Engineer: The target is a pimeloyl-ACP methyl ester carboxylesterase from Pseudoteredinibacter, possibly just one domain of it. The binder is a 65-residue minibinder.

Target sequence: MYQQIQEQRSDMSHGKGHFHEINAKNETAETLHFYHATGFPFGSYADLLGRLSEDCNIFGLAHRGCWEDQAEPESSVAWYNYADDLIEFLDKQKRGPVVGMGHSIGGVTTMFAAIKRPDLFSKIVLIDPVFVAPPLWYMSRLARLINKPVPMAAVAKKRPNHWGSREEAVEFHRGKRAFSRFTDVSMEAYGHFGIKETDKGFGLRFSRDWEAHIYSSVPYIWRQLPKLKLPVLGLRGEYSDVLMDKSWNRWKKLRPQDQLISLSECGHMLPHERPLECAEHIREFLK

Starting binder: MFGLSKKEIKKILKQLIKKAKNNEKVRKIAKSFLQLISDDDDEFDEEENESIKEVLKLLVELLKK

Structure prediction before any mutation:
């Protein structure tokens, strides 16, 4: 089922990196880099990426939270550093300009990379990027500075990280709100790529400490977003609790040239909930 | 209700830093926000202005404790 998703090593300045690749089924010139979300490794997007691989070669650097033997996050690591990881990776790969696509944090960090190195990208696809509106961002920044944990970071640190079987881990997650609208294919892919074997059973592939750090270090993106000089498709889920109406409307005002589409009956996890509709919009944008 | 200019906000943050010499949390927070806004020439829009005003109000309240 997942044999088309090949994992390869890529030693990085900051660790033992790896990436995944899916070759196009048809002959094509399009190459697409996909930067995944926190806690959802590349392969967990198999439903969406499998559909796109009809006409695209797709590859994606794994975020540091998935890297083997990765040290705990230093407090100074910012989302810009994950964009620098992407830039280093793309410079090593030398595939020419690619379509830059990302979900959630992967959207923001792809955008940052494209602002810093527009020569590496031809077009940008942002799927429910983490654009926190100014009121919420300023308040969350203040809360962090007075040493109050961000709620999502606190939850991440307390996530269960041990199951007796892969099936137990999948059933545990199937019951969580974030997974409530996943397709069966997306849920199965999460079980394969988001859960790993350990010495004593099964655990999370994405480090809980890195997940918590990411949620505690969300950047203010509104000074960067206007600097992006490439064609942009933005997708969001109608029910998104991440890319909410305030941020969506602010994005429209700042960049009226961007193609912005709100998908019905899905949330922040739309690549896993409505992969067919996501793929249709992305294919149209790439034509 | 007119917004504060970025220059005025910087001035208020510098005053808070001076007043907070015995409150390291408030001092650190005010310095962080001052650094954040100092390298950008663009003025705040209305939503940004209201957001930073709320932070300034909370910092003043923290100093009174």
């Amino acid at each position: 089922m997942y044999q088309q998703i090949q994992e390869q090593r890529s030693d990085m300045s900051h660790g033992k990196g790896h990436f995944h690749e899916i070759n196009a089924k048809n002959e094509t010139a399009e190459t697409l880099h996909f930067y995944h979300a926190t806690g959802f490794p590349f392969g967990s997007y198999a439903d969406l990426l499998g559909r796109l691989s009809e006409d695209c070669n797709i590859f994606g650097l794994a975020h540091r939270g998935c890297w083997e033997d990765q040290a705990e996050p230093e407090s100074s690591v910012a989302w810009y550093n994950y964009a620098d990881d992407l830039i280093e990776f793309l410079d090593k790969q030398k595939r020419g300009p690619v379509v830059g696509m990302g979900h959630s944090i992967g959207g923001v960090t792809t955008m940052f990379a494209a602002i810093k190195r527009p020569d590496l990208f031809s077009k940008i696809v942002l799927i429910d990027p983490v654009f926190v509106a100014p009121p919420l961002w300023y308040m969350s920044r203040l809360a962090r500075l007075i040493n109050k944990p961000v709620p999502m970071a606190a939850v991440a640190k307390k996530r269960p990280n041990h199951w007796g079987s892969r099936e137990e881990a999948v059933e545990f997650h199937r019951g969580k709100r974030a997974f409530s609208r996943f397709t069966d294919v997306s849920m199965e892919a999460y079980g394969h790529f988001g859960i790993k074997e350990t010495d004593k059973g099964f655990g999370l592939r994405f480090s809980r400490d890195w997940e918590a750090h990411i949620y505690s270090s969300v950047p203010y993106i509104w000074r960067q977003l206007p600097k992006l000089k490439l064609p942009v498709l933005g997708l969001r889920g109608e029910y998104s609790d991440v890319l909410m109406d305030k941020s969506w409307n602010r994005w429209k005002k700042l960049r009226p040239q961007d193609q912005l589409i709100s998908l019905s009956e899905c949330g922040h996890m739309l690549p896993h909930e409505r992969p067919l509709e996501c793929a249709e919009h992305i294919r149209e944008f790439l034509k | 209700m007119f917004g504060l200019s970025k220059k005025e906000i910087k001035k208020i943050l510098k005053q808070l830093i001076k007043k907070a010499k015995n409150n390291e949390k408030v001092r650190k927070i005010a310095k962080s926000f001052l650094q954040l806004i100092s390298d950008d020439d663009d003025e705040f829009d209305e939503e940004e202005n209201e957001s930073i005003k709320e932070v300034l109000k909370l910092l003043v309240e923290l100093l009174k404790k």

What does the site look like?

Analyst: It is mostly helical. A largely hydrophobic stretch of the target runs from P134 to I146 and includes W137, Y138, M139, R141 and L142. Alongside are Y220 and the basic R223, K246 and R250. The binder meets these with its second and third helices and the loop between them. Every structure and outcome here comes from prediction, and none from a laboratory measurement.

Engineer: The swaps are all in the binder, each made on the working design, the best so far. By your estimate, does S51M strengthen, weaken or preserve binding?

Analyst: Weakens it, by this estimate. S51, in helix 3, rests against the target's P134 and Y138. With methionine the binder cannot be placed reliably, perhaps because the longer side chain has no room. The starting design stays.

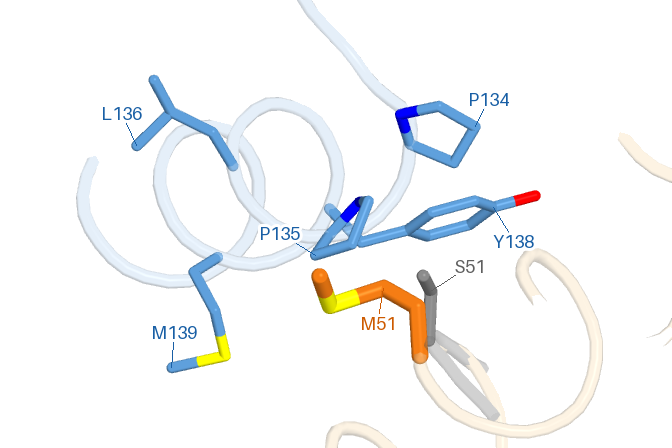
S51M overlaid on the earlier pose, with the old side chain gray, the new one orange and target residues, including P134 and Y138, blue. Here and below, any dashes link polar atoms that lie close in one sampled model; the text follows the consensus of the predictions, so the two can differ.

Engineer: Before I put E48Q on the order sheet, does it hurt binding?

Analyst: Yes, predicted binding suffers. E48, in helix 3, touches the target's P134, hydrogen-bonds to Y220 and forms salt bridges with R223 and R250. Glutamine has a similar shape but no charge, and the pose becomes uncertain, suggesting that the charge matters. E48 stays.

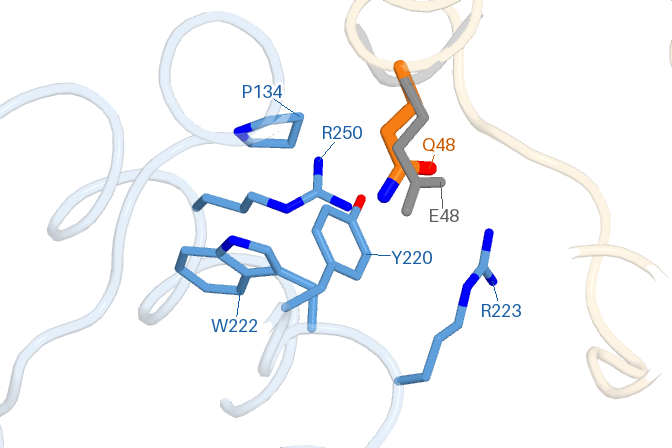
E48Q overlaid on the earlier pose, near the target's Y220, R223 and R250.

Engineer: What does L62Y do to affinity?

Analyst: It leaves predicted affinity about where it was. Neither leucine nor tyrosine at this spot, late in helix 3, holds a lasting contact with the target. The swap is not kept.

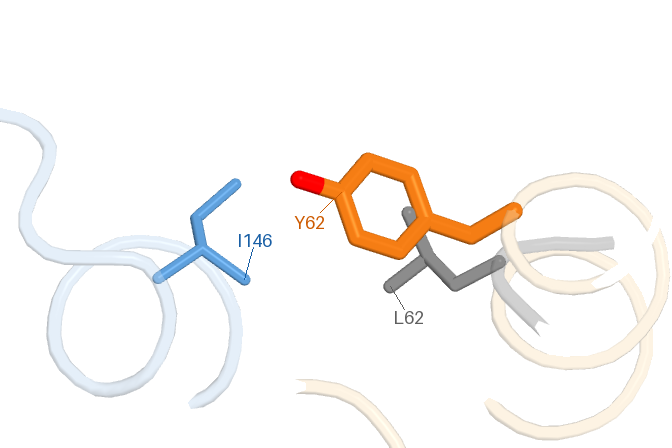
L62Y with the target's I146.

Engineer: Characterise the binding outcome of S51G.

Analyst: Improved binding, as modelled. Where serine lay against the target's P134 and Y138, glycine only grazes P135 and Y138. The binder's E50 now reaches P135 and V55 reaches L142, though E48 loses its packing against R250. Glycine usually destabilises a helix, but here it may let the surfaces settle closer, which also fits the methionine result. S51G joins the working design.

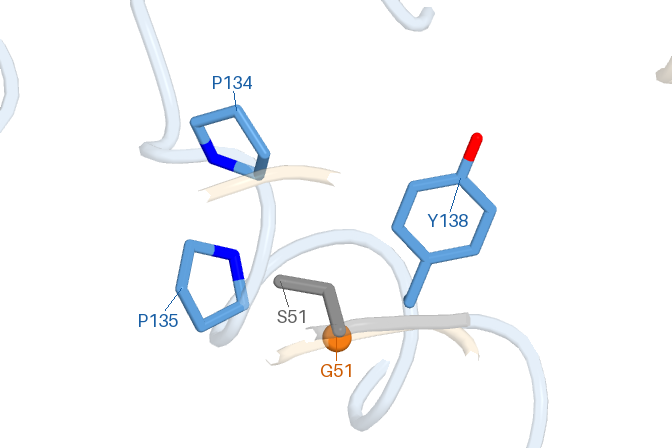
S51G beside the target's P134, P135 and Y138.

Engineer: Explain what K31L does to binding.

Analyst: It is predicted to enhance binding. Position 31, in helix 2, has no persistent target contact with either residue. The binder's L36 gains a contact with the target's Y138, so the effect may be indirect, but the contacts do not establish a cause. K31L is carried forward.

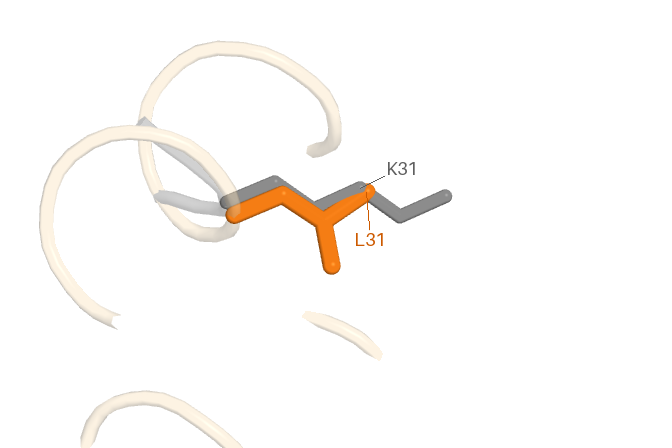
K31L, with no target residue near enough to draw.

Engineer: Would you estimate that S32D strengthens, weakens or preserves binding?

Analyst: Roughly preserves it, by this estimate. S32, in helix 2, hydrogen-bonds to the target's R141. Aspartate makes that a salt bridge and touches L145, while the binder's L36 loses Y138. The changes may offset each other, and an exposed salt bridge often adds little because water competes for both charges. S32 stays.

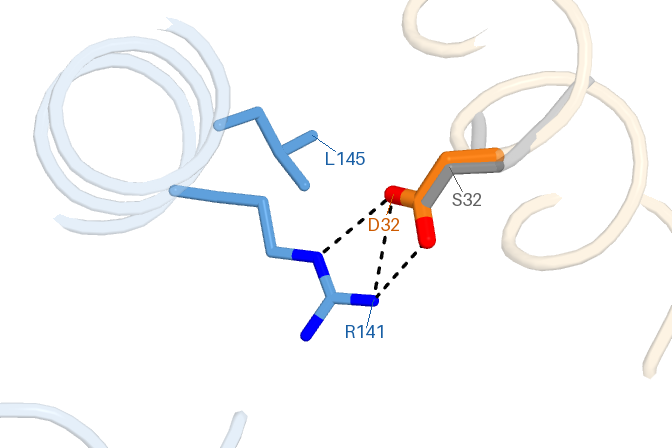
S32D with the target's R141 and L145.

Engineer: If I order F33Y, does binding suffer?

Analyst: No, it is essentially neutral in the prediction. F33, in helix 2, nestles among the target's Y138, R141, L142 and L145. Tyrosine keeps those contacts and adds hydrogen bonds to the backbone of Y138 and L142. The binder's L36 also picks up R141, and E54 picks up M139. The cost of stripping water from the hydroxyl may cancel the gains. F33 stays.

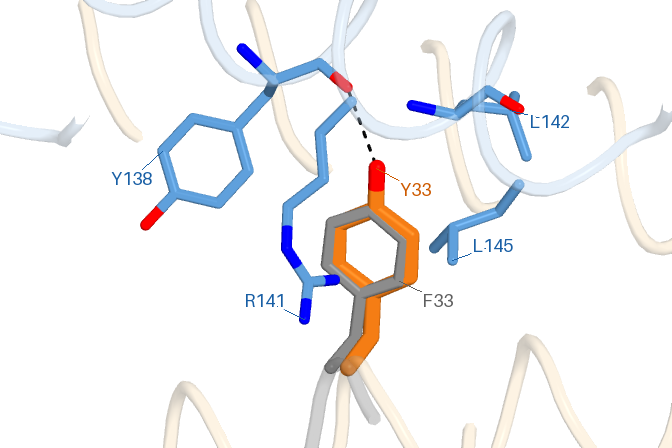
F33Y among the target's Y138, R141, L142 and L145.

Engineer: What happens to affinity with I52Y?

Analyst: Predicted affinity falls sharply. I52, in helix 3, sits against the target's Y138, and the mutant has no dependable bound arrangement. A long, rigid ring probably cannot fit where the compact isoleucine does. I52 stays.

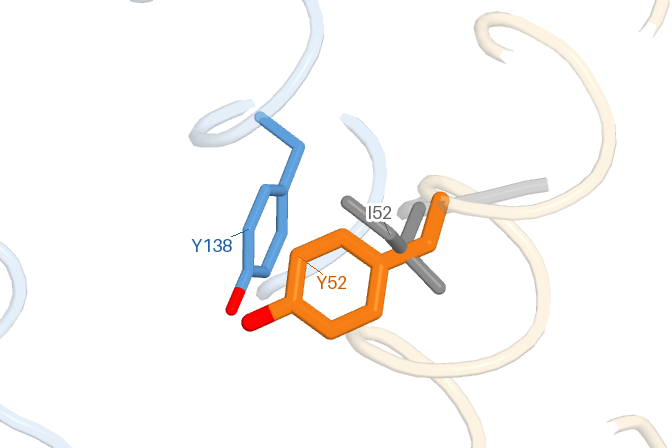
I52Y overlaid on the earlier pose, beside the target's Y138.

Engineer: Characterise the outcome of L58I.

Analyst: Improved binding, as computed. Both side chains, in helix 3, lie against the target's M139 and L142. Isoleucine branches closer to the backbone and may fit that greasy surface better, though the unchanged partners leave this unexplained. L58I enters the working design.

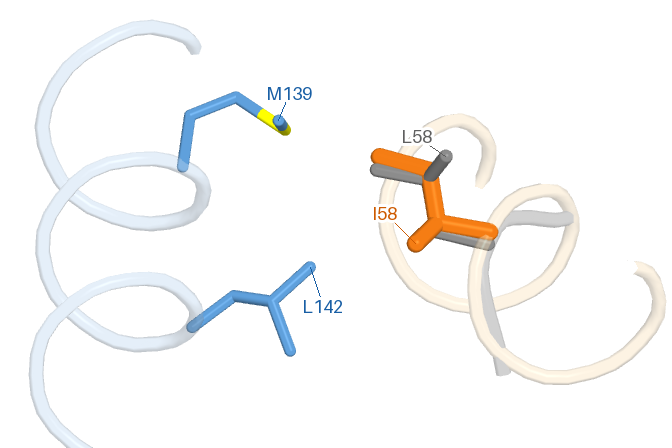
L58I against the target's M139 and L142.

Engineer: Explain what F33Y does now that I58 is present.

Analyst: It leaves predicted binding about unchanged. The ring keeps the same target neighbours, and its hydroxyl again bonds to the backbone of Y138 and L142. The binder's L36 gains R141 and F44 gains Y138, yet the added contacts bring no clear advantage. Phenylalanine remains.

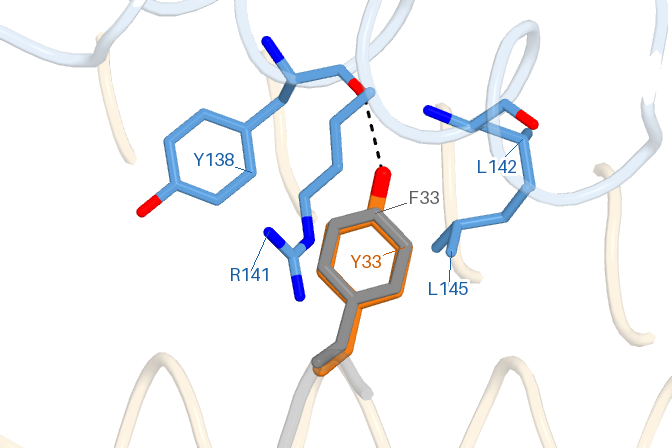
F33Y in the updated design, with the target's Y138, R141, L142 and L145.

Engineer: What is your best estimate of how E50D affects binding?

Analyst: It weakens it, by this estimate. E50, in helix 3, leans on the target's P135 and forms a salt bridge with K246. Aspartate loses the bridge and only brushes P135. The charge is the same, so the shorter reach is the likely problem. E50 stays.

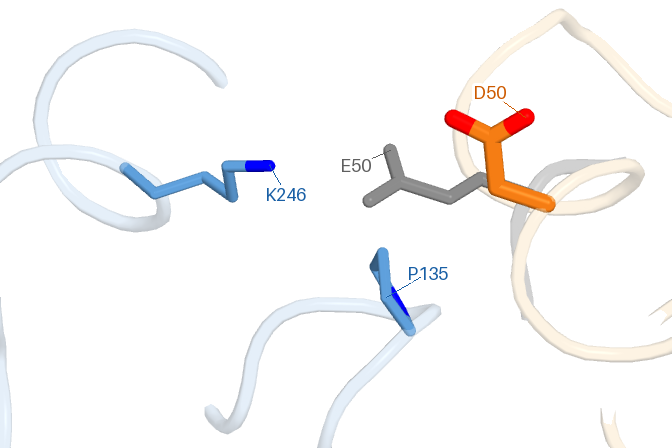
E50D near the target's P135 and K246.

Engineer: Before D45G goes on the order sheet, does it hurt binding?

Analyst: Yes, modelled binding suffers badly. D45, in the loop, pairs with the target's R250. With glycine, the prediction cannot settle on a pose. Losing the charge and loosening the loop could both contribute, and this mutant cannot separate them. D45 stays.

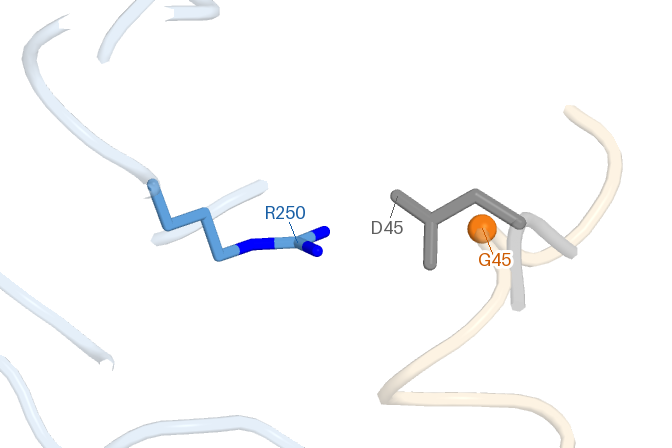
D45G overlaid on the earlier pose, near the target's R250.

Engineer: What does D42Q do to affinity?

Analyst: Raises it, in the prediction. D42, also in the loop, forms a salt bridge with the target's R223. Glutamine instead lies along that arginine and hydrogen-bonds to it through both side chain and backbone. The binder's F44 gains Y138, and E54 gains M139. With the binder's D40 and E48 also pairing with R223, fit may be worth more here than another charge. The working design takes D42Q.

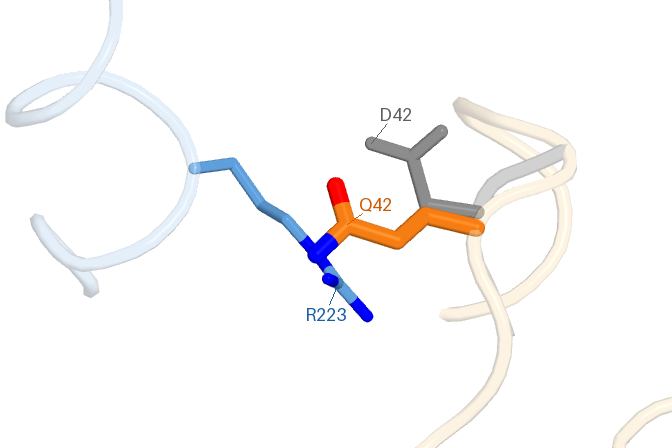
D42Q beside the target's R223.

Engineer: Characterise the binding outcome of V55T.

Analyst: Severely impaired binding, as modelled. V55, in helix 3, presses against the target's Y138 and L142, whereas threonine only skims Y138 and M139. The binder's I29 also loses I146, and F44 loses Y138. Threonine is about valine's size but trades a methyl for a hydroxyl, which probably suits this oily patch poorly. V55 stays.

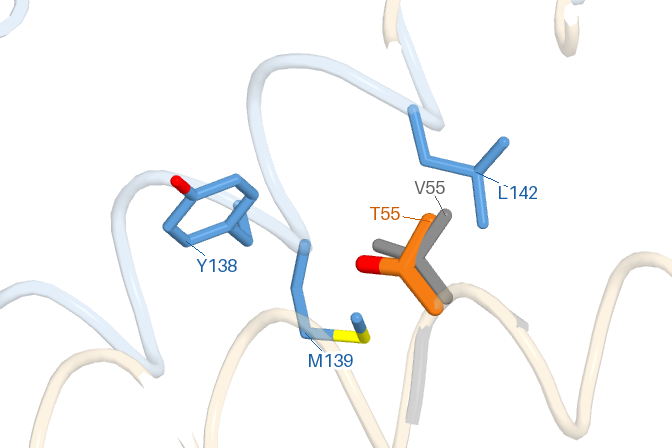
V55T with the target's Y138, M139 and L142.

Engineer: Explain what F33L does to binding.

Analyst: It is predicted to impair binding greatly. Leucine holds none of the ring's contacts with the target's Y138, R141, L142 and L145. The binder's I29 gains L142, but K25 loses its hydrogen bond to the I146 backbone, F44 loses Y138 and E47 loses P135. Since tyrosine is tolerated, the position seems to need an aromatic ring's breadth and reach. F33 stays.

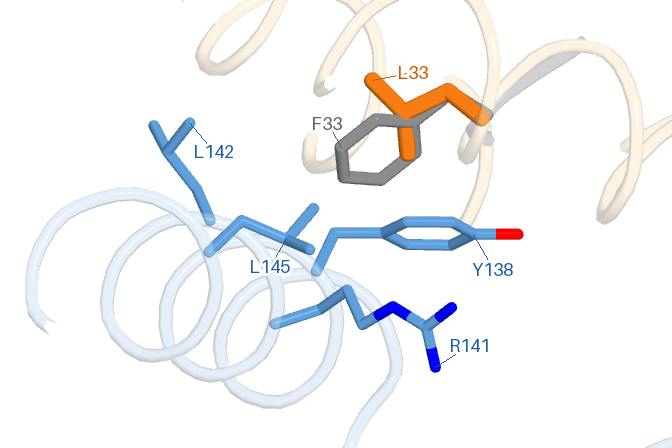
F33L with the target's Y138, R141, L142 and L145.

Engineer: Which design comes out best overall?

Analyst: The one carrying K31L, D42Q, S51G and L58I. Its predicted binding is far better than the starting design's, and its interface is modelled with confidence.

Final binder: MFGLSKKEIKKILKQLIKKAKNNEKVRKIALSFLQLISDDDQEFDEEENEGIKEVLKILVELLKK

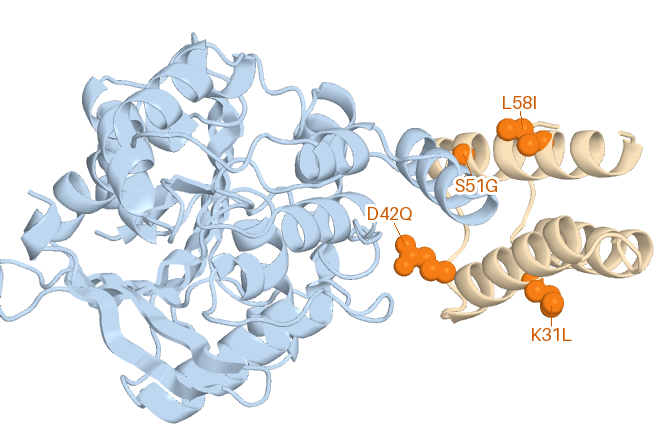
The final complex, with the target pale blue, the binder pale orange and side chains that differ from the start as orange spheres.

Engineer: So what does this target want from a binder?

Analyst: The predictions favor close hydrophobic cover of the target's Y138, M139, L142 and L145. On the binder, that means an aromatic ring at 33, compact nonpolar side chains at 52 and 55, isoleucine at 58 and glycine at 51. Leucine at 31 is favored too, though without a direct contact.

For the target's basic residues, they favor the binder's D45 facing R250, E48 spanning R223 and R250, E50 reaching K246, and a neutral, hydrogen-bonding Q42 against R223. They argue against more bulk at 51 or 52, a hydroxyl at 55, losing the ring at 33, shortening 50, or removing the acid at 45 or 48.